Designing a nanobody against Terrisporobacter aldoketomutase

The target was aldoketomutase from Terrisporobacter, and the sequence used may be one domain of the protein: MKFQWTTIQVTNLDNSLKFYKDLLGMKISRVIEGGNHQIVMLGEDDDAKIELIPISTASKENLGNGVSIGIAFKQLDDLVEKIKSKNIPVVGPITPMPDIRFFFVNDPDGYTIQLLDE

The starting binder was a nanobody (VHH) of 122 residues: QVQLVESGGGVVQAGGSLRLSCAASGSLSGINILAWYRQAPGNVRRLVAAIFSVYNSINYEDSVRGRFTISRDNAENTVSLQMNSLKPEDTAIYYCNVDESIFPGRESSGSWGQGTQVTVSS

Folding the sequences together gives this model.
Amino acid sequence: MKFQWTTIQVTNLDNSLKFYKDLLGMKISRVIEGGNHQIVMLGEDDDAKIELIPISTASKENLGNGVSIGIAFKQLDDLVEKIKSKNIPVVGPITPMPDIRFFFVNDPDGYTIQLLDE
Amino acid sequence: QVQLVESGGGVVQAGGSLRLSCAASGSLSGINILAWYRQAPGNVRRLVAAIFSVYNSINYEDSVRGRFTISRDNAENTVSLQMNSLKPEDTAIYYCNVDESIFPGRESSGSWGQGTQVTVSS
């Protein structure tokens, strides 16, 4: 059994790509052309993916409830400083155990991302 | 919904101290985040200090670390913020926040006070 991907609905694909691809540095692994929209999958070849599906009429009040997404980074402190430099709120470091450290950040639609050390 | 009332704000000289208090209308059991936020004029509301009960962790904004101390009193259902060595840049409206969620910064799931003004003169 392998965990393959998590799908999130997004209100603006370009804003989501600015966050996940440009800011966080995630790789586009696949683009699926369909009808009136594109679907984008993010992540390395053998890793689980984040799948972005744009929706045309979504309300933000229900997006991101009850779920967070943990992503590990090699240069976590550099990334956190980059995010802060763009005036994006970051909460942390949170250290529930001596060997666990993460930061919280919200994506453009309010999905909670936990930024961890690799 | 828990109702929150902040107190302890005011005007203070730089280098001074203030203690903010937040009284909850009900029990704080089951609350996973107890926090103080602040909003300076023209800026977004930002986290100052938080107790993350589920993580057994306390977090402070970098600019206040070592000067501010967040605490809770379960018997009195209060959250407090001791602010020492105050600077003019600490001038803001301070908001108490509690949340049953484990996810910080979500306006839809938490309870907020109406805010208390802190003004630090140079």

The site lay on strands bearing target F104, N106 and T112, flanked by loops running from L63 to S68 and from N87 to P96, with K84 on a helix at its edge. Numbering is sequential along each chain and follows no antibody scheme. All structures and binding effects here were computed predictions, and none was measured. Each round made one or two replacements in the incumbent, the best design up to that point, and was judged against it.

Round 1 made the replacement F103Y in CDR3, where the phenylalanine lay against target G66, V67, S68 and T112. Computed binding was essentially unchanged, and the starting design remained the incumbent. The tyrosine kept the same packing and added a hydrogen bond to the backbone of target S68. A new hydrogen bond often gains little when both partners must give up water to form it, which may have been the case here.

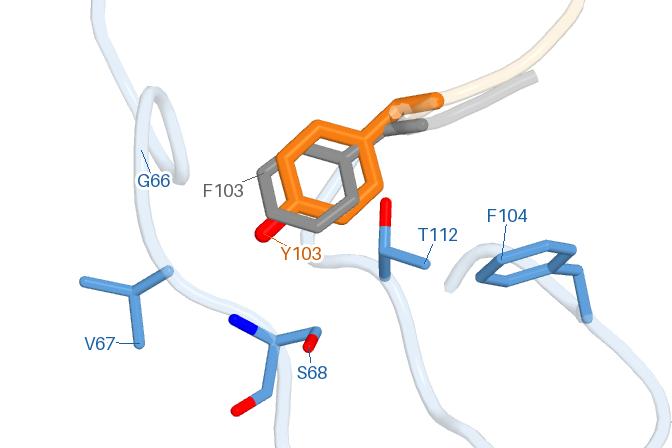
F103Y beside target G66, V67, S68, F104 and T112, with the old side chain in gray, the new one in orange and the target's residues in blue. Throughout, dashed lines are the polar contacts of just the one model drawn; the text goes by what most predictions agree on, which may be fewer bonds.

Round 2 tried Y55A in CDR2. The tyrosine rested on a hydrophobic patch formed by target I94, P96, F102 and F104. The variant was expected to be a weaker binder and was dropped. It could not be placed on the target with confidence, so its contacts were unknown, but a methyl group would probably leave bare much of what the ring had covered.

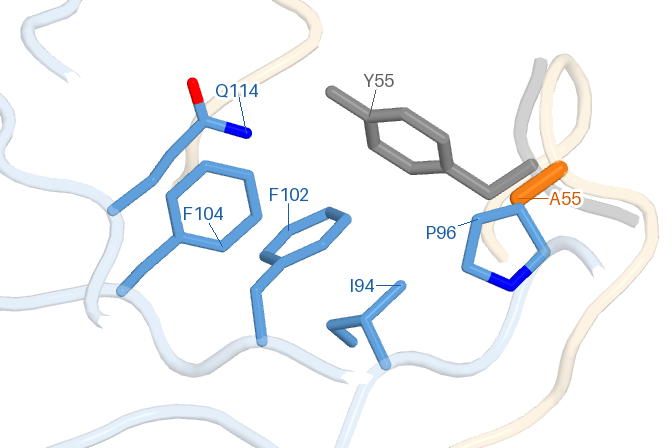
Y55A laid onto the earlier design's pose, near target I94, P96, F102 and F104.

In round 3, Y55N put a small amide in place of the same ring on that patch. Computed binding went down, and the tyrosine stayed. Again no reliable pose emerged. Asparagine is short and polar, and these nonpolar target side chains presumably offered it little in exchange for the water it would lose.

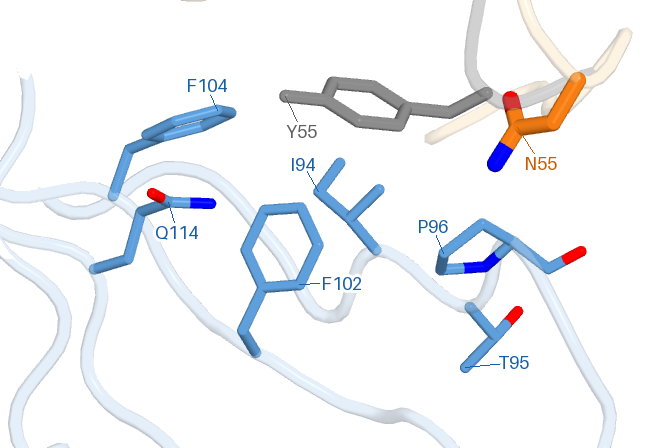
Y55N overlaid on the earlier design's pose, with target I94, T95, P96, F102 and F104.

Round 4 combined F52L and Y55R. Binder F52, also in CDR2, touched target V91 and I94, sharing the latter with binder Y55. By the model, the pair made the nanobody less likely to bind, and neither was kept. The binding mode was uncertain. Losing both rings and bringing a charge to a hydrophobic surface could explain the result, though the blame could not be divided.

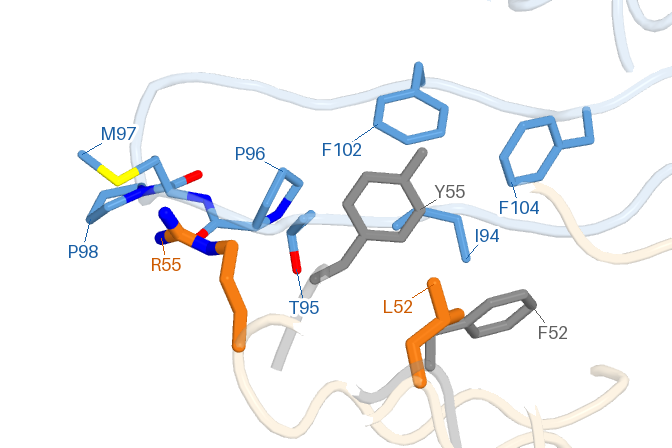
F52L and Y55R laid onto the earlier design's pose, near target I94, P96, F102 and F104.

Round 5 paired F52L with P104K in CDR3. The phenylalanine sat on target V91 and I94, and the proline on target V91 and F104. This design was expected to be a weaker binder and was set aside. It had no dependable pose. Lysine would exchange a compact, rigid ring for a flexible charged chain, a plausible liability there, but the leucine may also have contributed.

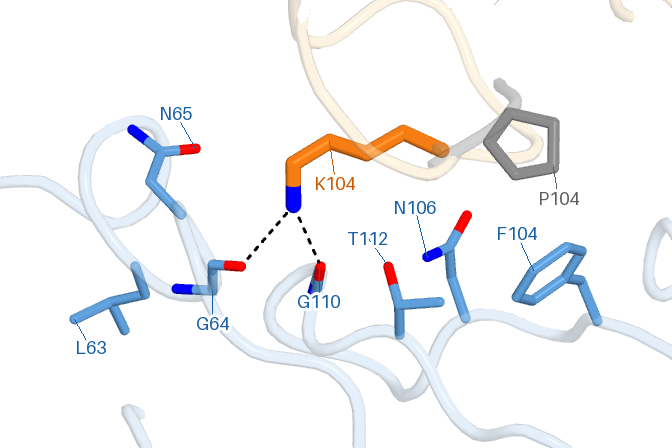
P104K with target residues including N65, F104, N106 and T112.

Round 6 tested S53P, at a CDR2 serine that had no consistent contact with the target. Computed binding went up, and this variant became the incumbent. The proline made no consistent contact either, so the contacts did not explain the gain. Proline restricts the backbone, and it may have steadied the loop carrying binder F52 and Y55.

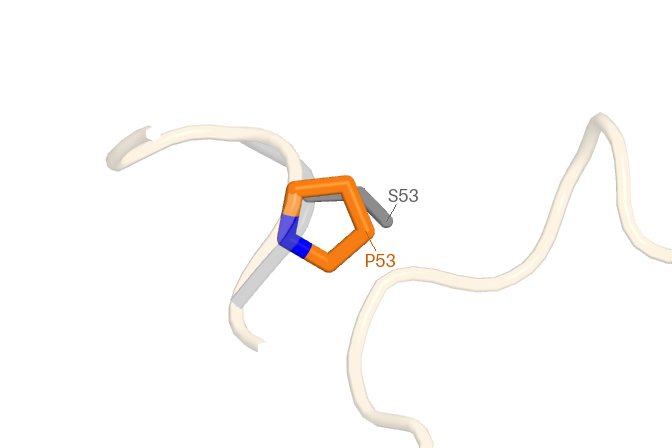
S53P, with no target residue close enough to be drawn.

With P53 in place, round 7 introduced N56D in CDR2 and I102N in CDR3. The asparagine only grazed target T95, and the isoleucine only grazed target F104. The result was much less likely to bind, by the model, and was discarded. No trustworthy pose was found, and such light contacts hardly accounted for so large a loss. The added charge or a change in the shape of either loop might have been responsible.

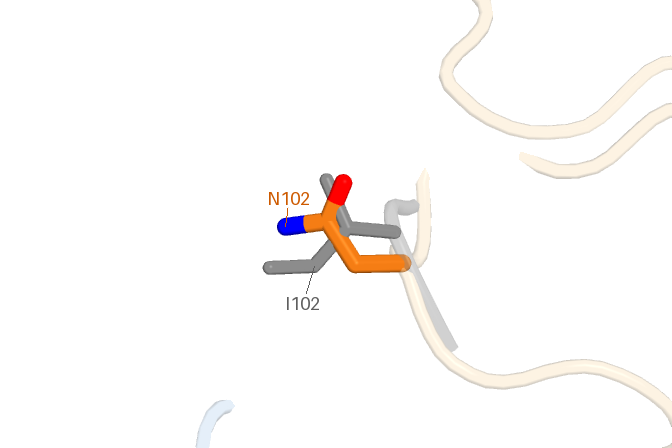
I102N, shown with no target residue near enough to include.

Round 8 made F52V alone, changing the ring that lay on target V91 and I94. Computed binding fell sharply, so the phenylalanine was retained. The model could not settle on a complex. Valine is hydrophobic too, which suggested that the position needed the reach or flat face of a ring as well as a nonpolar character.

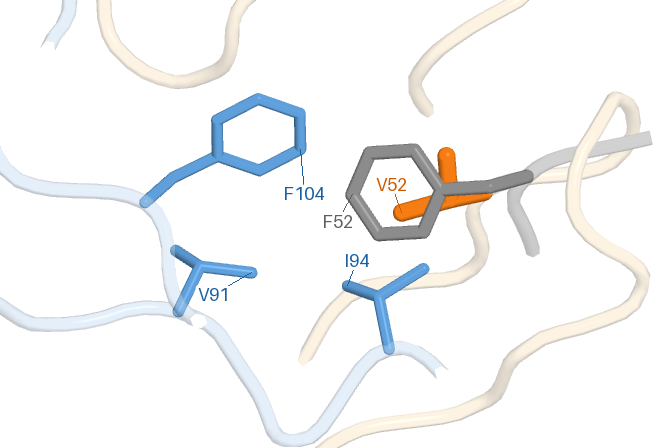
F52V beside target V91, I94 and F104.

Round 9 brought together Y55W and S57P. The tyrosine covered target I94, P96, F102 and F104, while the serine hydrogen bonded to the backbone of target T95. The variant was expected to be a weaker binder and was not carried forward. Tryptophan covered the same patch, but the proline lost the hydrogen bond and merely brushed target I94. Elsewhere, binder V44 gained contact with target P89, while the salt bridge from binder D62 to target K84 disappeared, as did hydrogen bonds from binder N59 to the target G92 backbone and from binder R106 to target T112. These scattered changes suggested that the whole nanobody had shifted, and either replacement could have caused that.

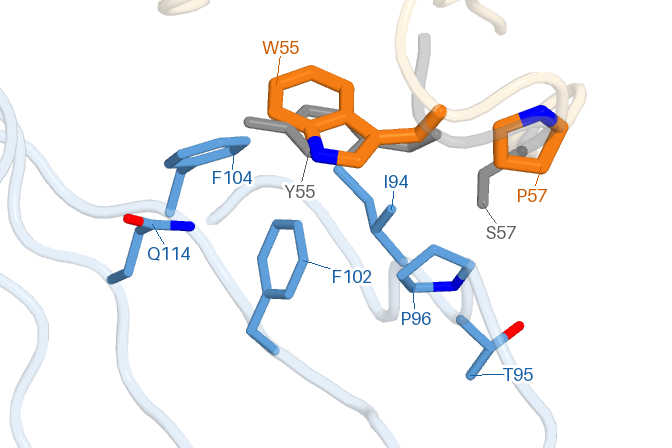
Y55W and S57P with target I94, T95, P96, F102 and F104.

In round 10, F52D placed an acid where the phenylalanine met target V91 and I94. By the model, this design was far less likely to bind, and the incumbent stood. There was no credible pose to inspect. Like valine, aspartate probably fell short of the surface, and its charge would be costly to bury against aliphatic side chains.

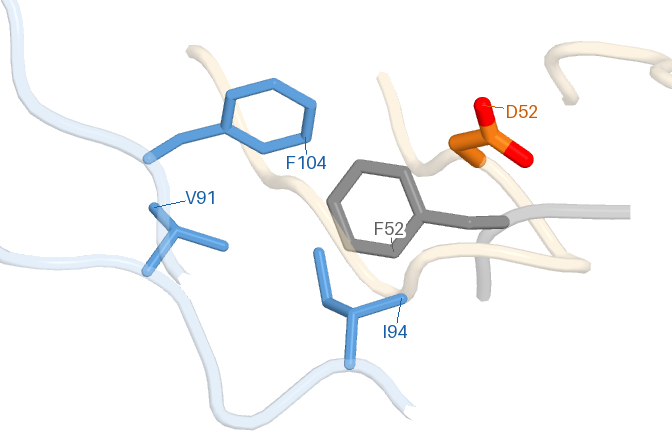
F52D next to target V91, I94 and F104.

Round 11 tried Y55K, at the tyrosine lying over target I94, P96, F102 and F104. Computed binding dropped steeply, and the replacement was rejected. The pose was unresolved. Lysine has length, but its thin chain and charged tip were likely poor substitutes for a broad aromatic face.

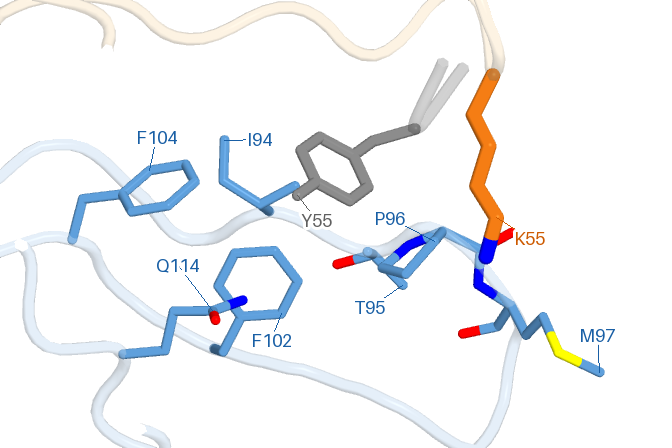
Y55K laid onto the earlier design's pose, near target I94, P96, F102 and F104.

Round 12 made F103Q, at the ring contacting target G66, V67, S68 and T112. The variant was expected to bind about as well as the incumbent, which kept its place. Glutamine still packed against target G66 and T112, and it hydrogen bonded to T112 and to the backbone of target G64, G66 and V67. Meanwhile, binder R106 lost its hydrogen bonds to target G64 and T112, so the glutamine partly took over its neighbor's partners. Together with F103Y, this suggested that the exposed backbone here could accept either ring packing or polar contacts.

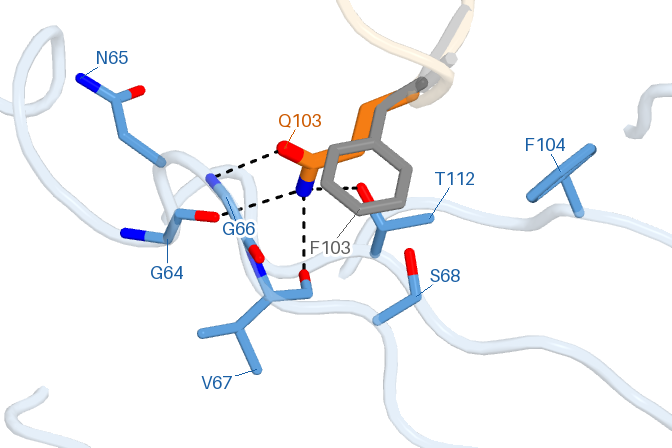
F103Q among target G64, N65, G66, V67, S68 and T112.

Round 13 tested Y55S, keeping a hydroxyl but removing the ring that sat on target I94, P96, F102 and F104. The design was expected to be a much weaker binder and went no further. Its placement on the target was uncertain. A hydroxyl on a short side chain apparently could not do the tyrosine's job, which again pointed to the ring.

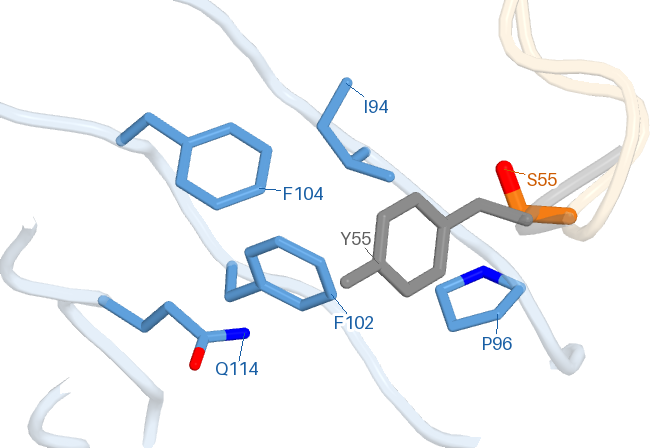
Y55S superimposed on the earlier design's pose, with target I94, P96, F102 and F104.

Round 14 made N59F in CDR2. In the incumbent, the asparagine lay against target V91 and G92 and hydrogen bonded to the G92 backbone. The variant was more likely to bind, by the model, and took over as incumbent with both P53 and F59. Phenylalanine gave up the hydrogen bond and packed on the same residues. Glycine leaves its backbone open to a flat ring, and covering it along with the adjacent valine was probably worth more than the polar contact.

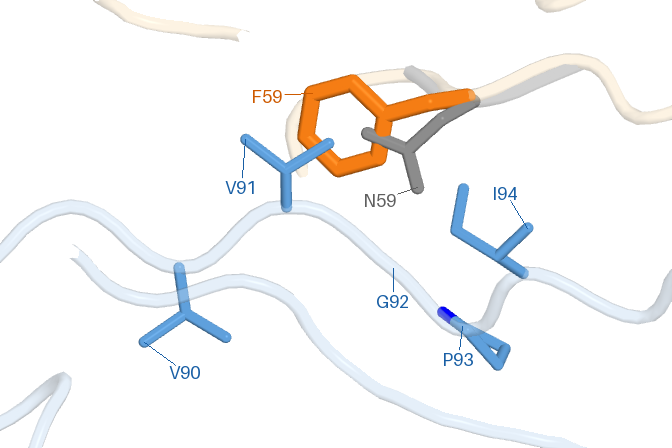
N59F against target V90, V91, G92, P93 and I94.

Round 15 combined I102P and G105Y in CDR3. The isoleucine made only glancing contact with target F104, as did the glycine with target N106. Computed binding rose, and both replacements joined the incumbent. The proline still only skimmed target F104, while the tyrosine settled onto target P89 and V91. Binder F52 and F103 both gained packing on target F104, and binder R106 lost a hydrogen bond to the target G64 backbone. The tyrosine may have added hydrophobic coverage and the proline may have stiffened the loop, but neither was tested alone.

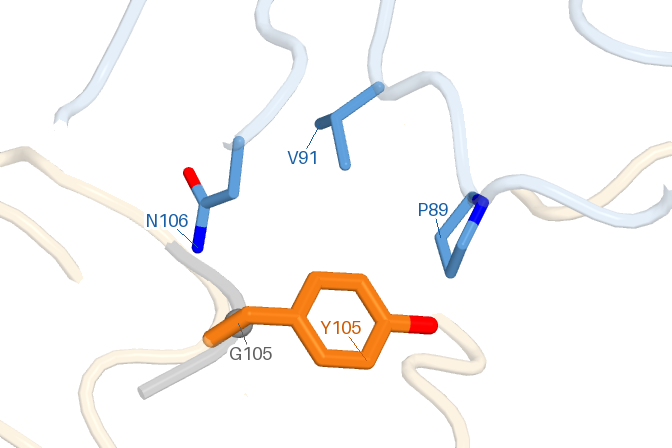
G105Y with target P89, V91 and N106.

Round 16 applied Y55K to this new incumbent, whose tyrosine still covered target I94, P96, F102 and F104. The variant was far less likely to bind, by the model, and was dropped. As before, no convincing pose was obtained. The added packing elsewhere apparently could not make up for losing this ring.

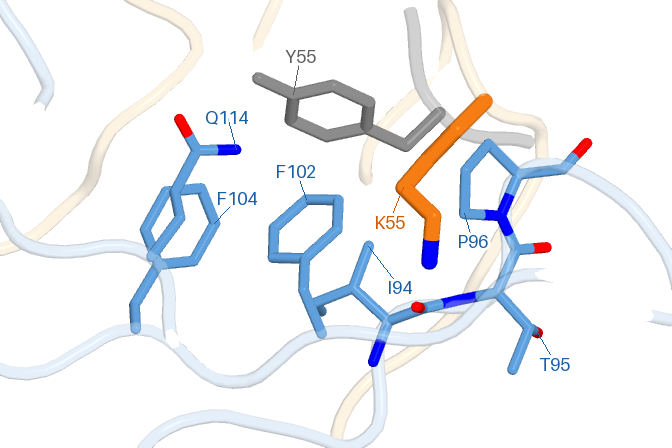
Y55K set on the earlier design's pose, beside target I94, P96, F102 and F104.

Round 17 tried P104G, at the CDR3 proline nestled against target V91 and F104. Computed binding went down a long way, and the proline stayed. Glycine lost the contact with target V91 and scarcely reached target F104. Binder F103 also lost its packing on target F104, and a new hydrogen bond from the backbone of binder Y105 to target N106 did not compensate. The proline probably both filled space and held its neighbors in position, a role that lysine in round 5 may also have failed to fill.

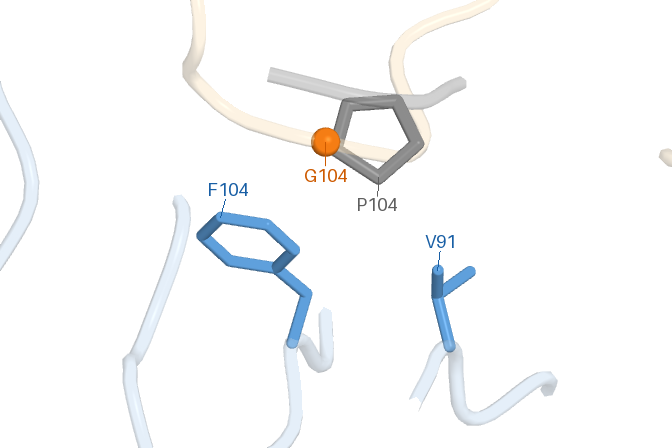
P104G beside target V91 and F104.

The best design overall came from round 15 and carried S53P, N59F, I102P and G105Y. It was expected to be a much stronger binder than the starting nanobody, and its interface was predicted with confidence.

Its sequence was: QVQLVESGGGVVQAGGSLRLSCAASGSLSGINILAWYRQAPGNVRRLVAAIFPVYNSIFYEDSVRGRFTISRDNAENTVSLQMNSLKPEDTAIYYCNVDESPFPYRESSGSWGQGTQVTVSS

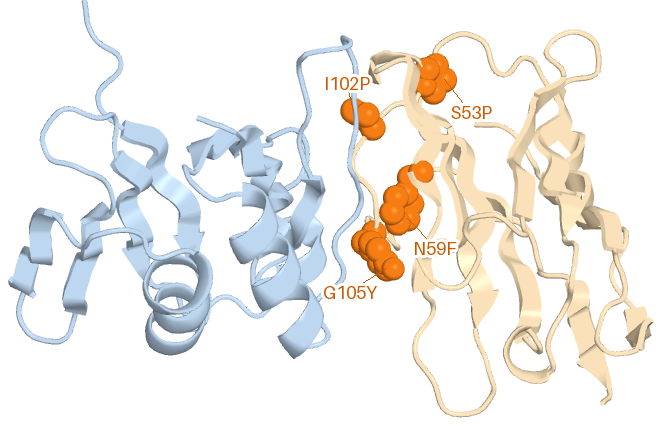
The whole final complex, with the target in pale blue, the binder in pale orange and the side chains that differ from the start as orange spheres.

For this target, the predictions favored broad ring coverage of the hydrophobic surface formed by P89, V91, I94, P96, F102 and F104. Binder F52 and Y55 were central to it, and the smaller or charged replacements tried there all lowered computed binding, while tryptophan at 55 was never tested separately. The predictions also favored phenylalanine at binder position 59 over target V91 and G92, proline at binder 104 against target V91 and F104, proline at binder 53 away from the interface, and binder P102 and Y105 as a pair.

Binder position 103 was more permissive, with phenylalanine, tyrosine and glutamine performing similarly. Around the core, the final model retained binder L47 on target V91, binder S57 bonded to the target T95 backbone, the salt bridge from binder D62 to target K84, and hydrogen bonds from binder R106 to target L63, N65 and G110, though none of these was tested in isolation. The things to avoid, by the model, were shrinking or charging the rings at binder 52 and 55, putting glycine at binder 104, combining N56D with I102N, and counting on extra hydrogen bonds to make up for lost hydrophobic packing.